Student: The target is the delta subunit of a bacterial 2-oxoglutarate ferredoxin oxidoreductase: MEPKVIIDEERCKSCGLCVSVCPKHVLRISDRINLKGYHPVELFDNEGCISCGFCYIICPDRAIVEVRRPEKAQV

The starting antibody Fv is: VH: QVQLVQSGAEVKKPGASVKVSCKAFGYTFTDDAMHWVRQAPGQGLEWVGWIDPYNGNTNYAQKFQGRVTMTRDTSISTAYMELSRLRSDDTAVYYCARTEQVGEYYEAMVYWGQGTMVTVSS VL: DIQMTQSPSSVSASVGDRVTIACRASQSVSDYLNWYQQRPGKAPQLLIYAADDLHSGVPSRFSGSGSGTDFTLTINSLQPEDFATYYCQQYLPTSVTFGGGTKLEIK

Backbone model:
């Protein structure tokens, strides 16, 4: 399944603002370390994401690059 | 059926604090944000802030920063708003309002409590 | 903070009239704009979300339009039960702001 939130992990500075504003609690600070020494945010529950765009709007470092609204599946 | 029930009216003196409660029924309390909105007599709506009952995170309007504290008790599905150092211009009806998903991508304050009148007078 | 300016502050109109209420944001809010109806003595009720989408159960005589900074609420055939105050509301993350309200009085 394609990710609804596209993250540039190298821009992320672990501020946690996107985690705090997520209405569905589908983001967390990961245990990975990027090249700048920060733990980047990750989308851990893609199905729970509603593509509201709040994380994109709040990110001060432009680490949230895009929020996608997937098409409904055809039956 | 979703319902928000608030505590009763309060009369306070300037300088005191007030704590308003909002008990949630008919849904999983931690699923949606709870907002607090006030309305002074004859005036418009003013947002005070919100709490995420899932994790306890809060966001307050700048005007109330340092005077308001929002908390919750998930065991009784209740949100609280405490406003300190009350002034006469804090006299208002205080509403709790629950965010709900609307349409595919949006959220709005769909369910509102009945309001709690807080009167601050000498 | 984003300021929301509503106009007019009040309007008197007759049953059957078309009424338009304007809301302007001090900066772009995209389509993160809701409209609420508040009847006297009652809590507000959601009317329109995402600038132009009607909430469930809202009569089709209500419509919203706009994006960015300029928004309108239109009532196309005013009914007696539409006597109320109407508020626009932006809700970009961490900041929620209501317009000052528009009181609709029916002649």
């Amino acid at each position: 399944m394609e990710p609804k939130v596209i993250i540039d992990e190298e821009r992320c500075k672990s501020c946690g603002l996107c985690v705090s504003v997520c209405p569905k609690h589908v983001l967390r600070i990961s245990d990975r370390i990027n090249l700048k020494g920060y733990h980047p945010v990750e989308l851990f529950d893609n199905e729970g994401c509603i593509s509201c765009g709040f994380c994109y709007i709040i990110c001060p470092d432009r680490a949230i690059v895009e929020v996608r609204r997937p098409e409904k599946a055809q039956v | 059926q979703v319902q928000l029930v608030q505590s009763g009216a309060e009369v306070k003196k300037p300088g005191a604090s007030v704590k308003v409660s909002c008990k949630a029924f008919g849904y999983t309390f931690t699923d949606d944000a709870m907002h607090w909105v006030r309305q002074a007599p004859g005036q418009g709506l003013e947002w005070v802030g919100w709490i995420d009952p899932y994790n306890g995170n809060t966001n307050y309007a700048q005007k109330f920063q340092g005077r308001v504290t929002m908390t919750r008790d998930t065991s009784i599905s209740t949100a609280y708003m405490e406003l300190s150092r009350l002034r006469s211009d804090d006299t208002a009806v205080y509403y709790c309002a629950r965010t709900e998903q609307v349409g595919e991508y949006y959220e709005a304050m769909v369910y509102w409590g009945q309001g709690t009148m807080v009167t601050v007078s000498s | 903070d984003i300021q929301m300016t509503q106009s007019p502050s009040s309007v008197s109109a007759s049953v059957g009239d078309r009424v338009t209420i304007a809301c302007r944001a001090s900066q772009s809010v995209s389509d993160y704009l809701n409209w609420y109806q508040q009847r006297p003595g009652k809590a507000p009720q959601l009317l329109i979300y995402a600038a132009d989408d009607l909430h469930s159960g809202v009569p089709s005589r209500f419509s919203g339009s706009g994006s960015g900074t300029d928004f309108t609420l239109t009532i196309n055939s005013l009914q007696p039960e539409d006597f109320a105050t109407y508020y626009c509301q932006q809700y970009l993350p961490t900041s929620v702001t209501f317009g000052g309200g528009t009181k609709l009085e029916i002649k």

Tutor: Every structure and binding outcome here is computed, not measured.

Student: Numbering each chain sequentially, what comes of H:aspartate 31 to tyrosine, H:aspartate 52 to tyrosine and H:tyrosine 106 to aspartate?

Tutor: This candidate is predicted to bind worse, so the start remains our template, the best design so far. There, H:Asp52 hydrogen-bonds to target His25 and H:Tyr106 to Arg69, while H:Asp31 grazes Pro23 and Lys24 (unprefixed residues are the target's). Losing those bonds may hurt, but the candidate has no reliable pose to confirm it.

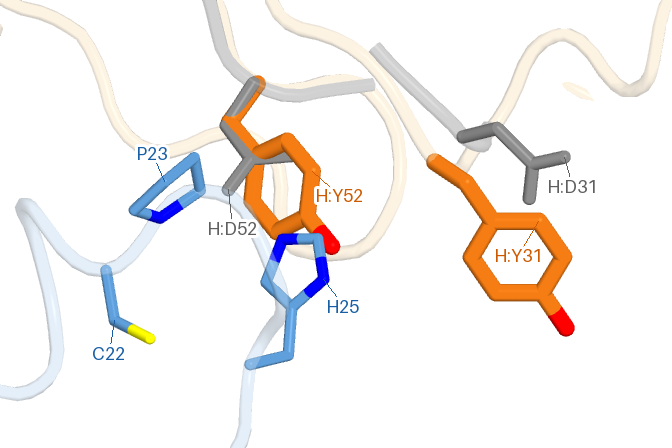
H:aspartate 31 and H:aspartate 52 to tyrosine, overlaid on the template's pose, with old side chains gray, new ones orange and target Pro23 and His25 blue. Each close-up shows one of several predicted models, with close polar atoms joined by dashes; some don't hold up in repeat predictions, and the text doesn't count them.

Student: And L:tyrosine 32 to tryptophan, in CDR-L1?

Tutor: Predicted binding is worse. L:Tyr32 hydrogen-bonds to the Cys52 backbone and rests against Phe54 and Ile57. Tryptophan is bulkier and lacks the hydroxyl, a plausible cause, though its placement is uncertain.

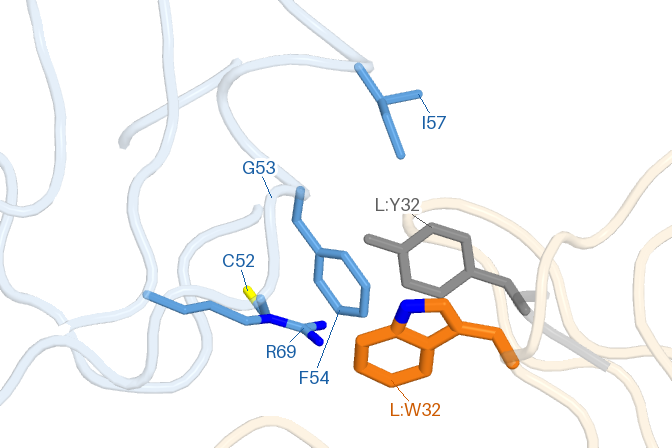
L:tyrosine 32 to tryptophan, with target Cys52, Phe54 and Ile57.

Student: What about H:alanine 33 to tryptophan, in CDR-H1?

Tutor: It is predicted to bind far better and becomes the template. Alanine makes no lasting contact, whereas H:Trp33 lies against Val21, Pro23 and Phe54, probably shielding this hydrophobic patch from water. H:Tyr106 also gains packing against Arg69.

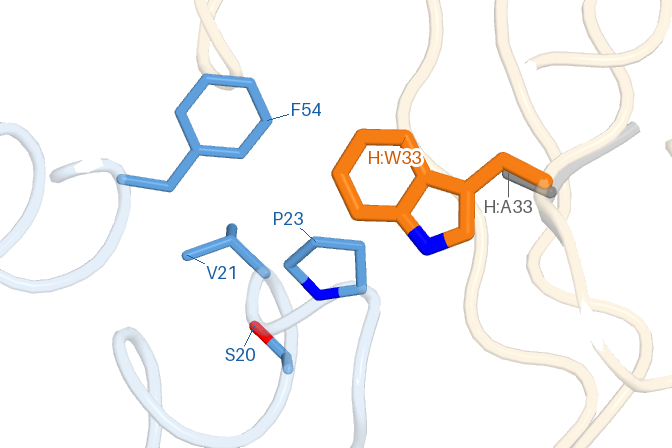
H:alanine 33 to tryptophan, with target Val21, Pro23 and Phe54.

Student: H:glutamate 107 to leucine, in CDR-H3?

Tutor: This is predicted to bind better and is carried forward. Leucine keeps the contacts with Pro23 and Ile50, gives up a salt bridge to Lys24 and reaches Phe54. The nonpolar contact seems to outweigh both that bridge and H:Tyr106's lost packing against Arg69.

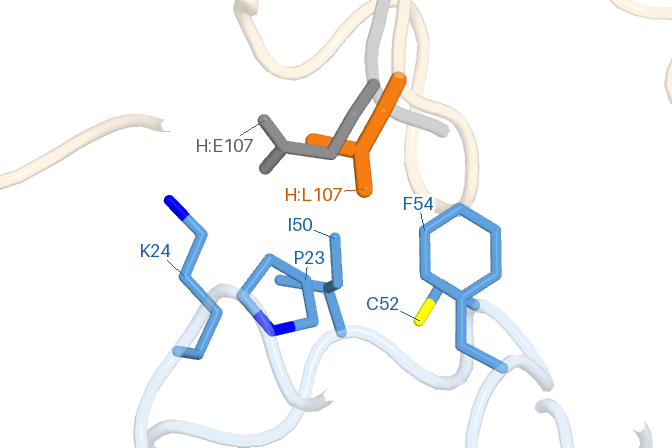
H:glutamate 107 to leucine, with target Lys24, Ile50 and Phe54.

Student: How does H:tryptophan 50 to serine fare, in CDR-H2?

Tutor: It is predicted to bind worse. H:Trp50 only brushes Ser20, and serine holds no contact, yet H:Trp33 now loses Val21 and Phe54. The large ring may therefore brace H:Trp33 in place.

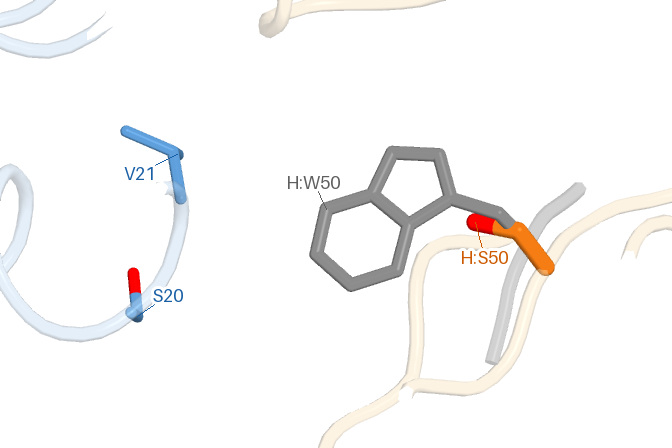
H:tryptophan 50 to serine, with target Ser20 and Val21.

Student: What of H:glutamine 101 to leucine, H:glutamate 104 to tyrosine and H:tyrosine 105 to tryptophan, all in CDR-H3?

Tutor: Together they are predicted to bind worse. H:Leu101 retains Ile50, H:Trp105 retains Ser51 and Arg69, and H:Tyr104 reaches Lys72, but H:Leu107 loses Pro23. No single edit can be blamed.

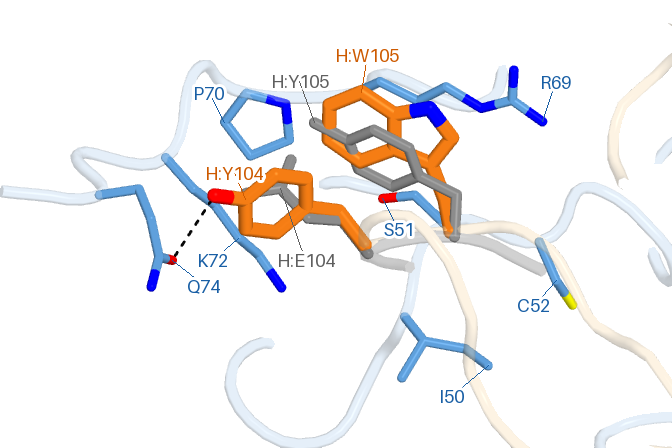
H:glutamate 104 to tyrosine and H:tyrosine 105 to tryptophan, with target Ser51, Arg69 and Lys72.

Student: L:valine 96 to tyrosine, in CDR-L3?

Tutor: Predicted binding is about the same, so the template stands. Tyrosine skims Phe54 where valine has no stable contact. H:Tyr106 gains packing against Arg69 and L:Leu92 against Ile57, without evident benefit.

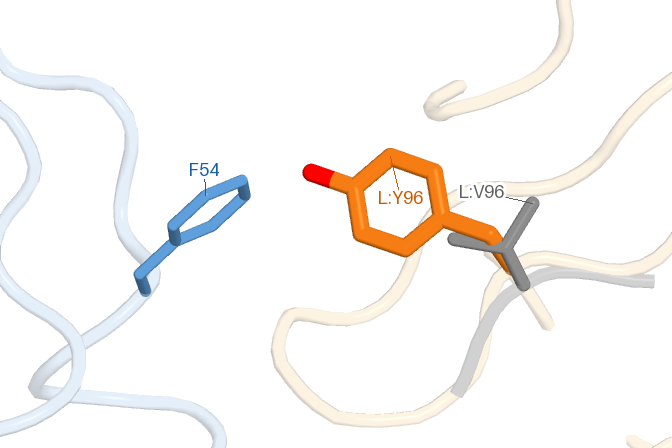
L:valine 96 to tyrosine, with target Phe54.

Student: And H:glutamate 104 to phenylalanine?

Tutor: The prediction hardly moves, and glutamate stays. Phenylalanine trades a faint touch on Ile50 for packing against Lys72, and H:Tyr106 settles against Arg69. Covering a flexible lysine may be worth little.

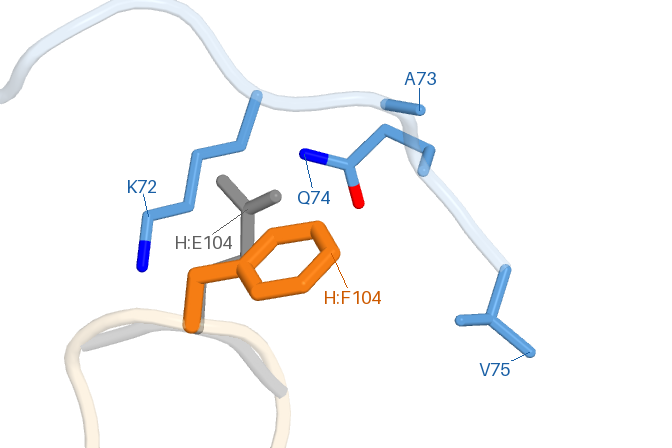
H:glutamate 104 to phenylalanine, with target Lys72.

Student: What does L:proline 93 to valine do, in CDR-L3?

Tutor: The candidate is predicted to bind worse. Proline meets Val21, Phe54 and Ile57, while valine keeps only Ile57. A new hydrogen bond from L:Tyr32 to Arg69 apparently cannot replace the rigid ring's fit against these helical residues.

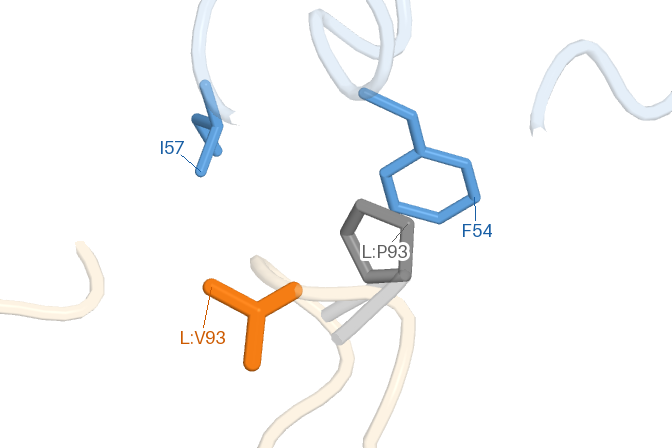
L:proline 93 to valine, with the template overlaid on the new pose beside target Phe54 and Ile57.

Student: H:tyrosine 105 to isoleucine?

Tutor: Binding is predicted to be worse. Isoleucine keeps Ser51 and Arg69 and adds Pro70, so the contacts do not explain it. Perhaps these polar neighbors disfavor a wholly nonpolar side chain.

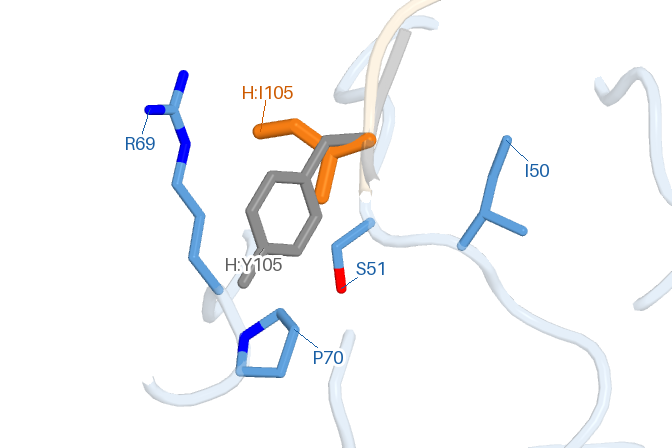
H:tyrosine 105 to isoleucine, with target Ser51, Arg69 and Pro70.

Student: How about H:threonine 30 to leucine, H:tyrosine 54 to alanine and H:tyrosine 105 to valine, one in each heavy-chain CDR?

Tutor: That candidate is predicted to bind far worse. H:Leu30 still grazes His25, and H:Ala54 still packs there, though without an aromatic face. H:Val105 adds Ile50 and Pro70, and H:Glu104 also reaches Pro70. Thinner cover of His25 or valine's nonpolar character could be responsible, but the effects cannot be separated.

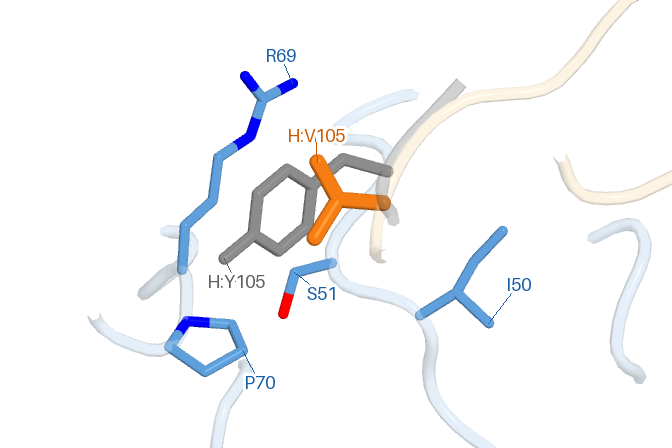
H:tyrosine 105 to valine, with target Ile50, Ser51, Arg69 and Pro70.

Student: And L:leucine 92 to glycine, in CDR-L3?

Tutor: Predicted to bind better, it becomes the template. Leucine only brushes Ile57, and glycine only brushes Phe54. Elsewhere, H:Leu107 gains Cys52 and L:Tyr32 hydrogen-bonds to Arg69, suggesting that less bulk or a freer backbone lets nearby loops settle.

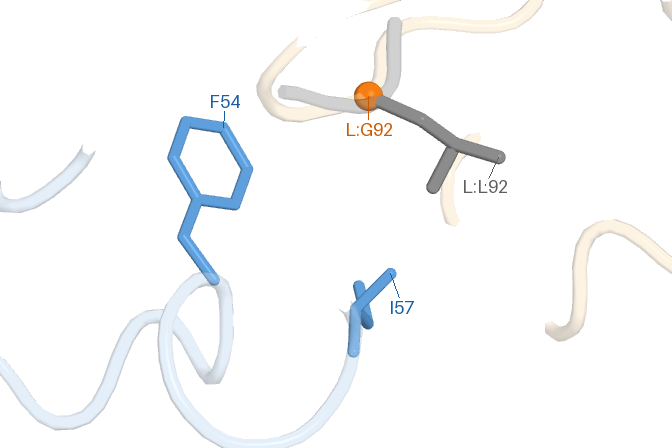
L:leucine 92 to glycine, with target Phe54 and Ile57.

Student: What happens with H:tryptophan 33 to alanine?

Tutor: The reversal is predicted to bind worse. Its packing against Val21, Pro23 and Phe54 disappears, and H:Leu107 loses Cys52, supporting the ring's role as an anchor.

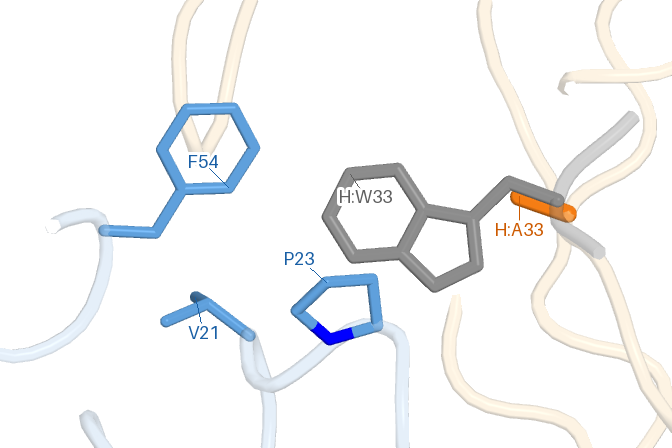
H:tryptophan 33 to alanine, with target Val21, Pro23 and Phe54.

Student: H:tyrosine 106 to asparagine, in CDR-H3?

Tutor: Predicted binding is essentially unchanged, so the template stays. Tyrosine's hydrogen bond and packing with Arg69 vanish, H:Tyr105 loses a bond to the Pro70 backbone, and H:Leu107 loses Pro23 and Cys52. A new backbone hydrogen bond from H:Asp31 to Lys24 may partly compensate.

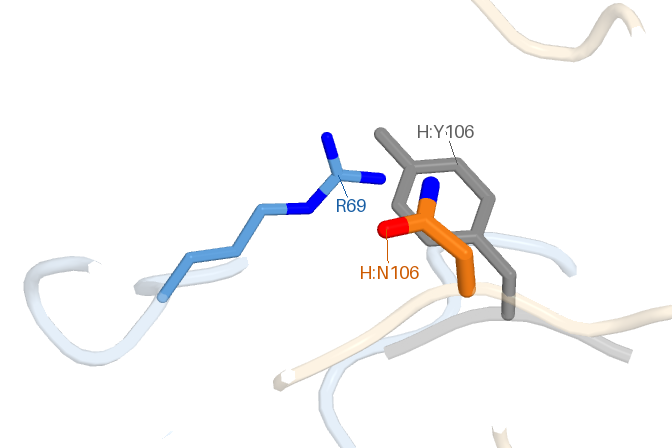
H:tyrosine 106 to asparagine, with target Arg69.

Student: And H:tyrosine 105 to arginine?

Tutor: It is predicted to bind about equally and is not kept. Arginine retains Ser51 and Arg69 but loses Pro70 and puts like charges together. H:Leu107 loses Pro23 and Cys52, and L:Tyr32 its bond to Arg69. The contacts leave this tolerance unexplained.

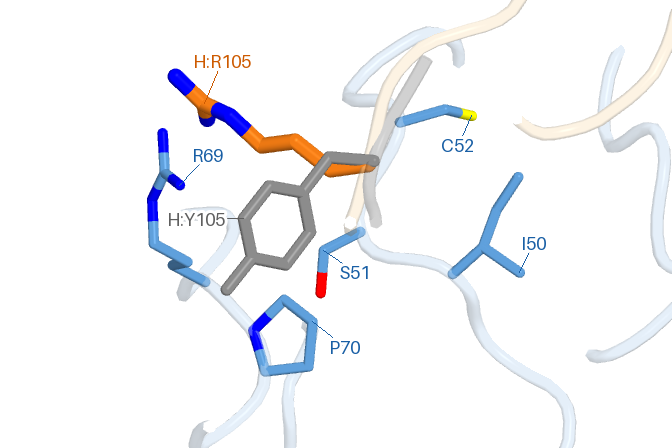
H:tyrosine 105 to arginine, with target Ser51 and Arg69.

Student: What of H:threonine 99 to phenylalanine, H:tyrosine 105 to serine and H:tyrosine 106 to asparagine, in CDR-H3?

Tutor: The combination is predicted to bind better and becomes the template. H:Phe99 meets Phe54, where threonine has no lasting contact. H:Ser105 keeps Ser51 and Arg69 and hydrogen-bonds to the backbone of Ile50 instead of Pro70. H:Asn106 merely skims Arg69, which exchanges its bond to L:Tyr32 for a salt bridge with L:Asp31. H:Leu107 loses Pro23 and Cys52. Aromatic packing and the new polar pairings may both help, but no edit earns the credit alone.

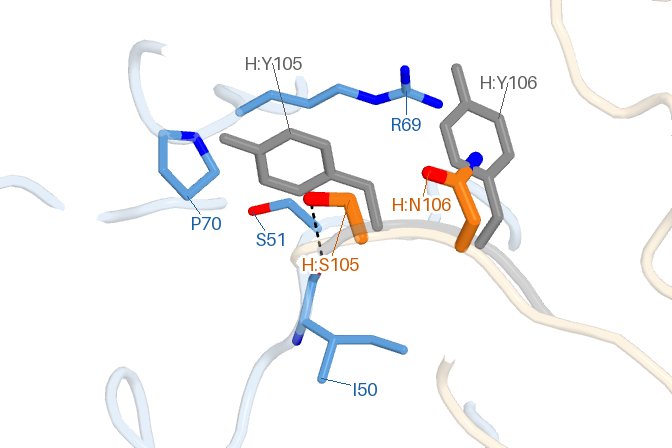
H:tyrosine 105 to serine and H:tyrosine 106 to asparagine, with target Ile50, Ser51 and Arg69.

Student: H:asparagine 55 to leucine, in CDR-H2?

Tutor: Predicted binding stays level, and asparagine remains. Leucine turns a glancing contact with His25 into packing, perhaps redundant beside H:Asp52 and H:Tyr54.

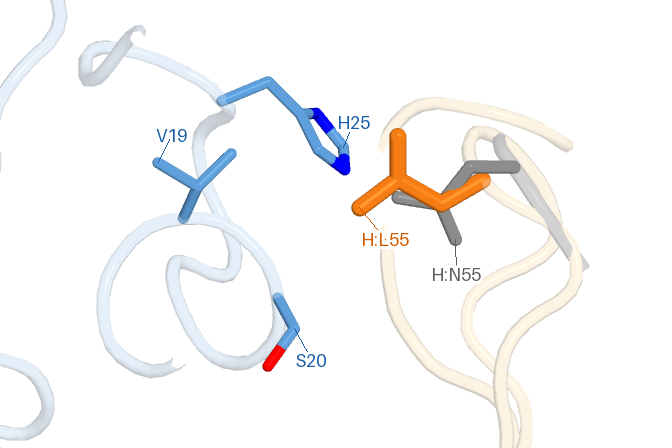
H:asparagine 55 to leucine, with target His25.

Student: Which candidate is best overall?

Tutor: The one carrying H:Trp33, H:Phe99, H:Ser105, H:Asn106, H:Leu107 and L:Gly92, which is predicted to bind far better than the start: VH: QVQLVQSGAEVKKPGASVKVSCKAFGYTFTDDWMHWVRQAPGQGLEWVGWIDPYNGNTNYAQKFQGRVTMTRDTSISTAYMELSRLRSDDTAVYYCARFEQVGESNLAMVYWGQGTMVTVSS VL: DIQMTQSPSSVSASVGDRVTIACRASQSVSDYLNWYQQRPGKAPQLLIYAADDLHSGVPSRFSGSGSGTDFTLTINSLQPEDFATYYCQQYGPTSVTFGGGTKLEIK

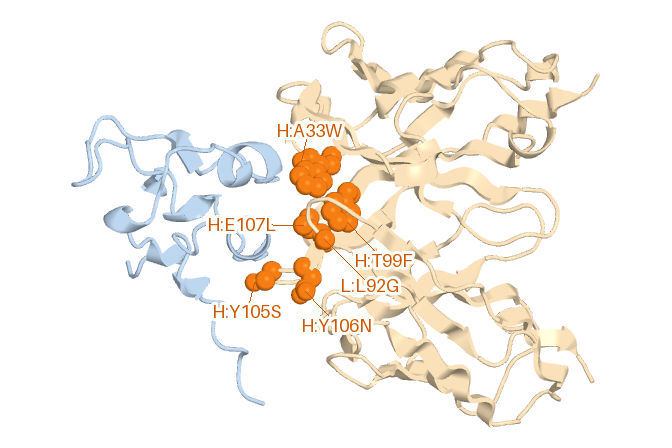
The final complex, target pale blue and binder pale orange, with side chains that differ from the start as orange spheres.

Student: What does this target want from a binder?

Tutor: The predictions favor aromatic and nonpolar cover centered on Phe54, supplied by H:Trp33, H:Phe99, H:Leu107, L:Tyr32, L:Tyr91 and L:Pro93. They also favor bulk at H:Trp50 and its absence at L:Gly92, both probably acting indirectly.

Around that core, the favored design uses side chains with polar groups. H:Asp52 and H:Tyr54 meet His25, and H:Gln101 rests against Ile50. H:Asp32 pairs with Lys24 and L:Asp31 with Arg69, while H:Asn57, H:Ser105 and L:Tyr32 hydrogen-bond to the target's backbone.

The predictions argue against shrinking H:Trp33 or H:Trp50, enlarging L:Tyr32, swapping L:Pro93 for valine, or putting a branched nonpolar residue at H:105. Extra contacts at Lys72 or Pro70 are not enough by themselves to improve predicted binding.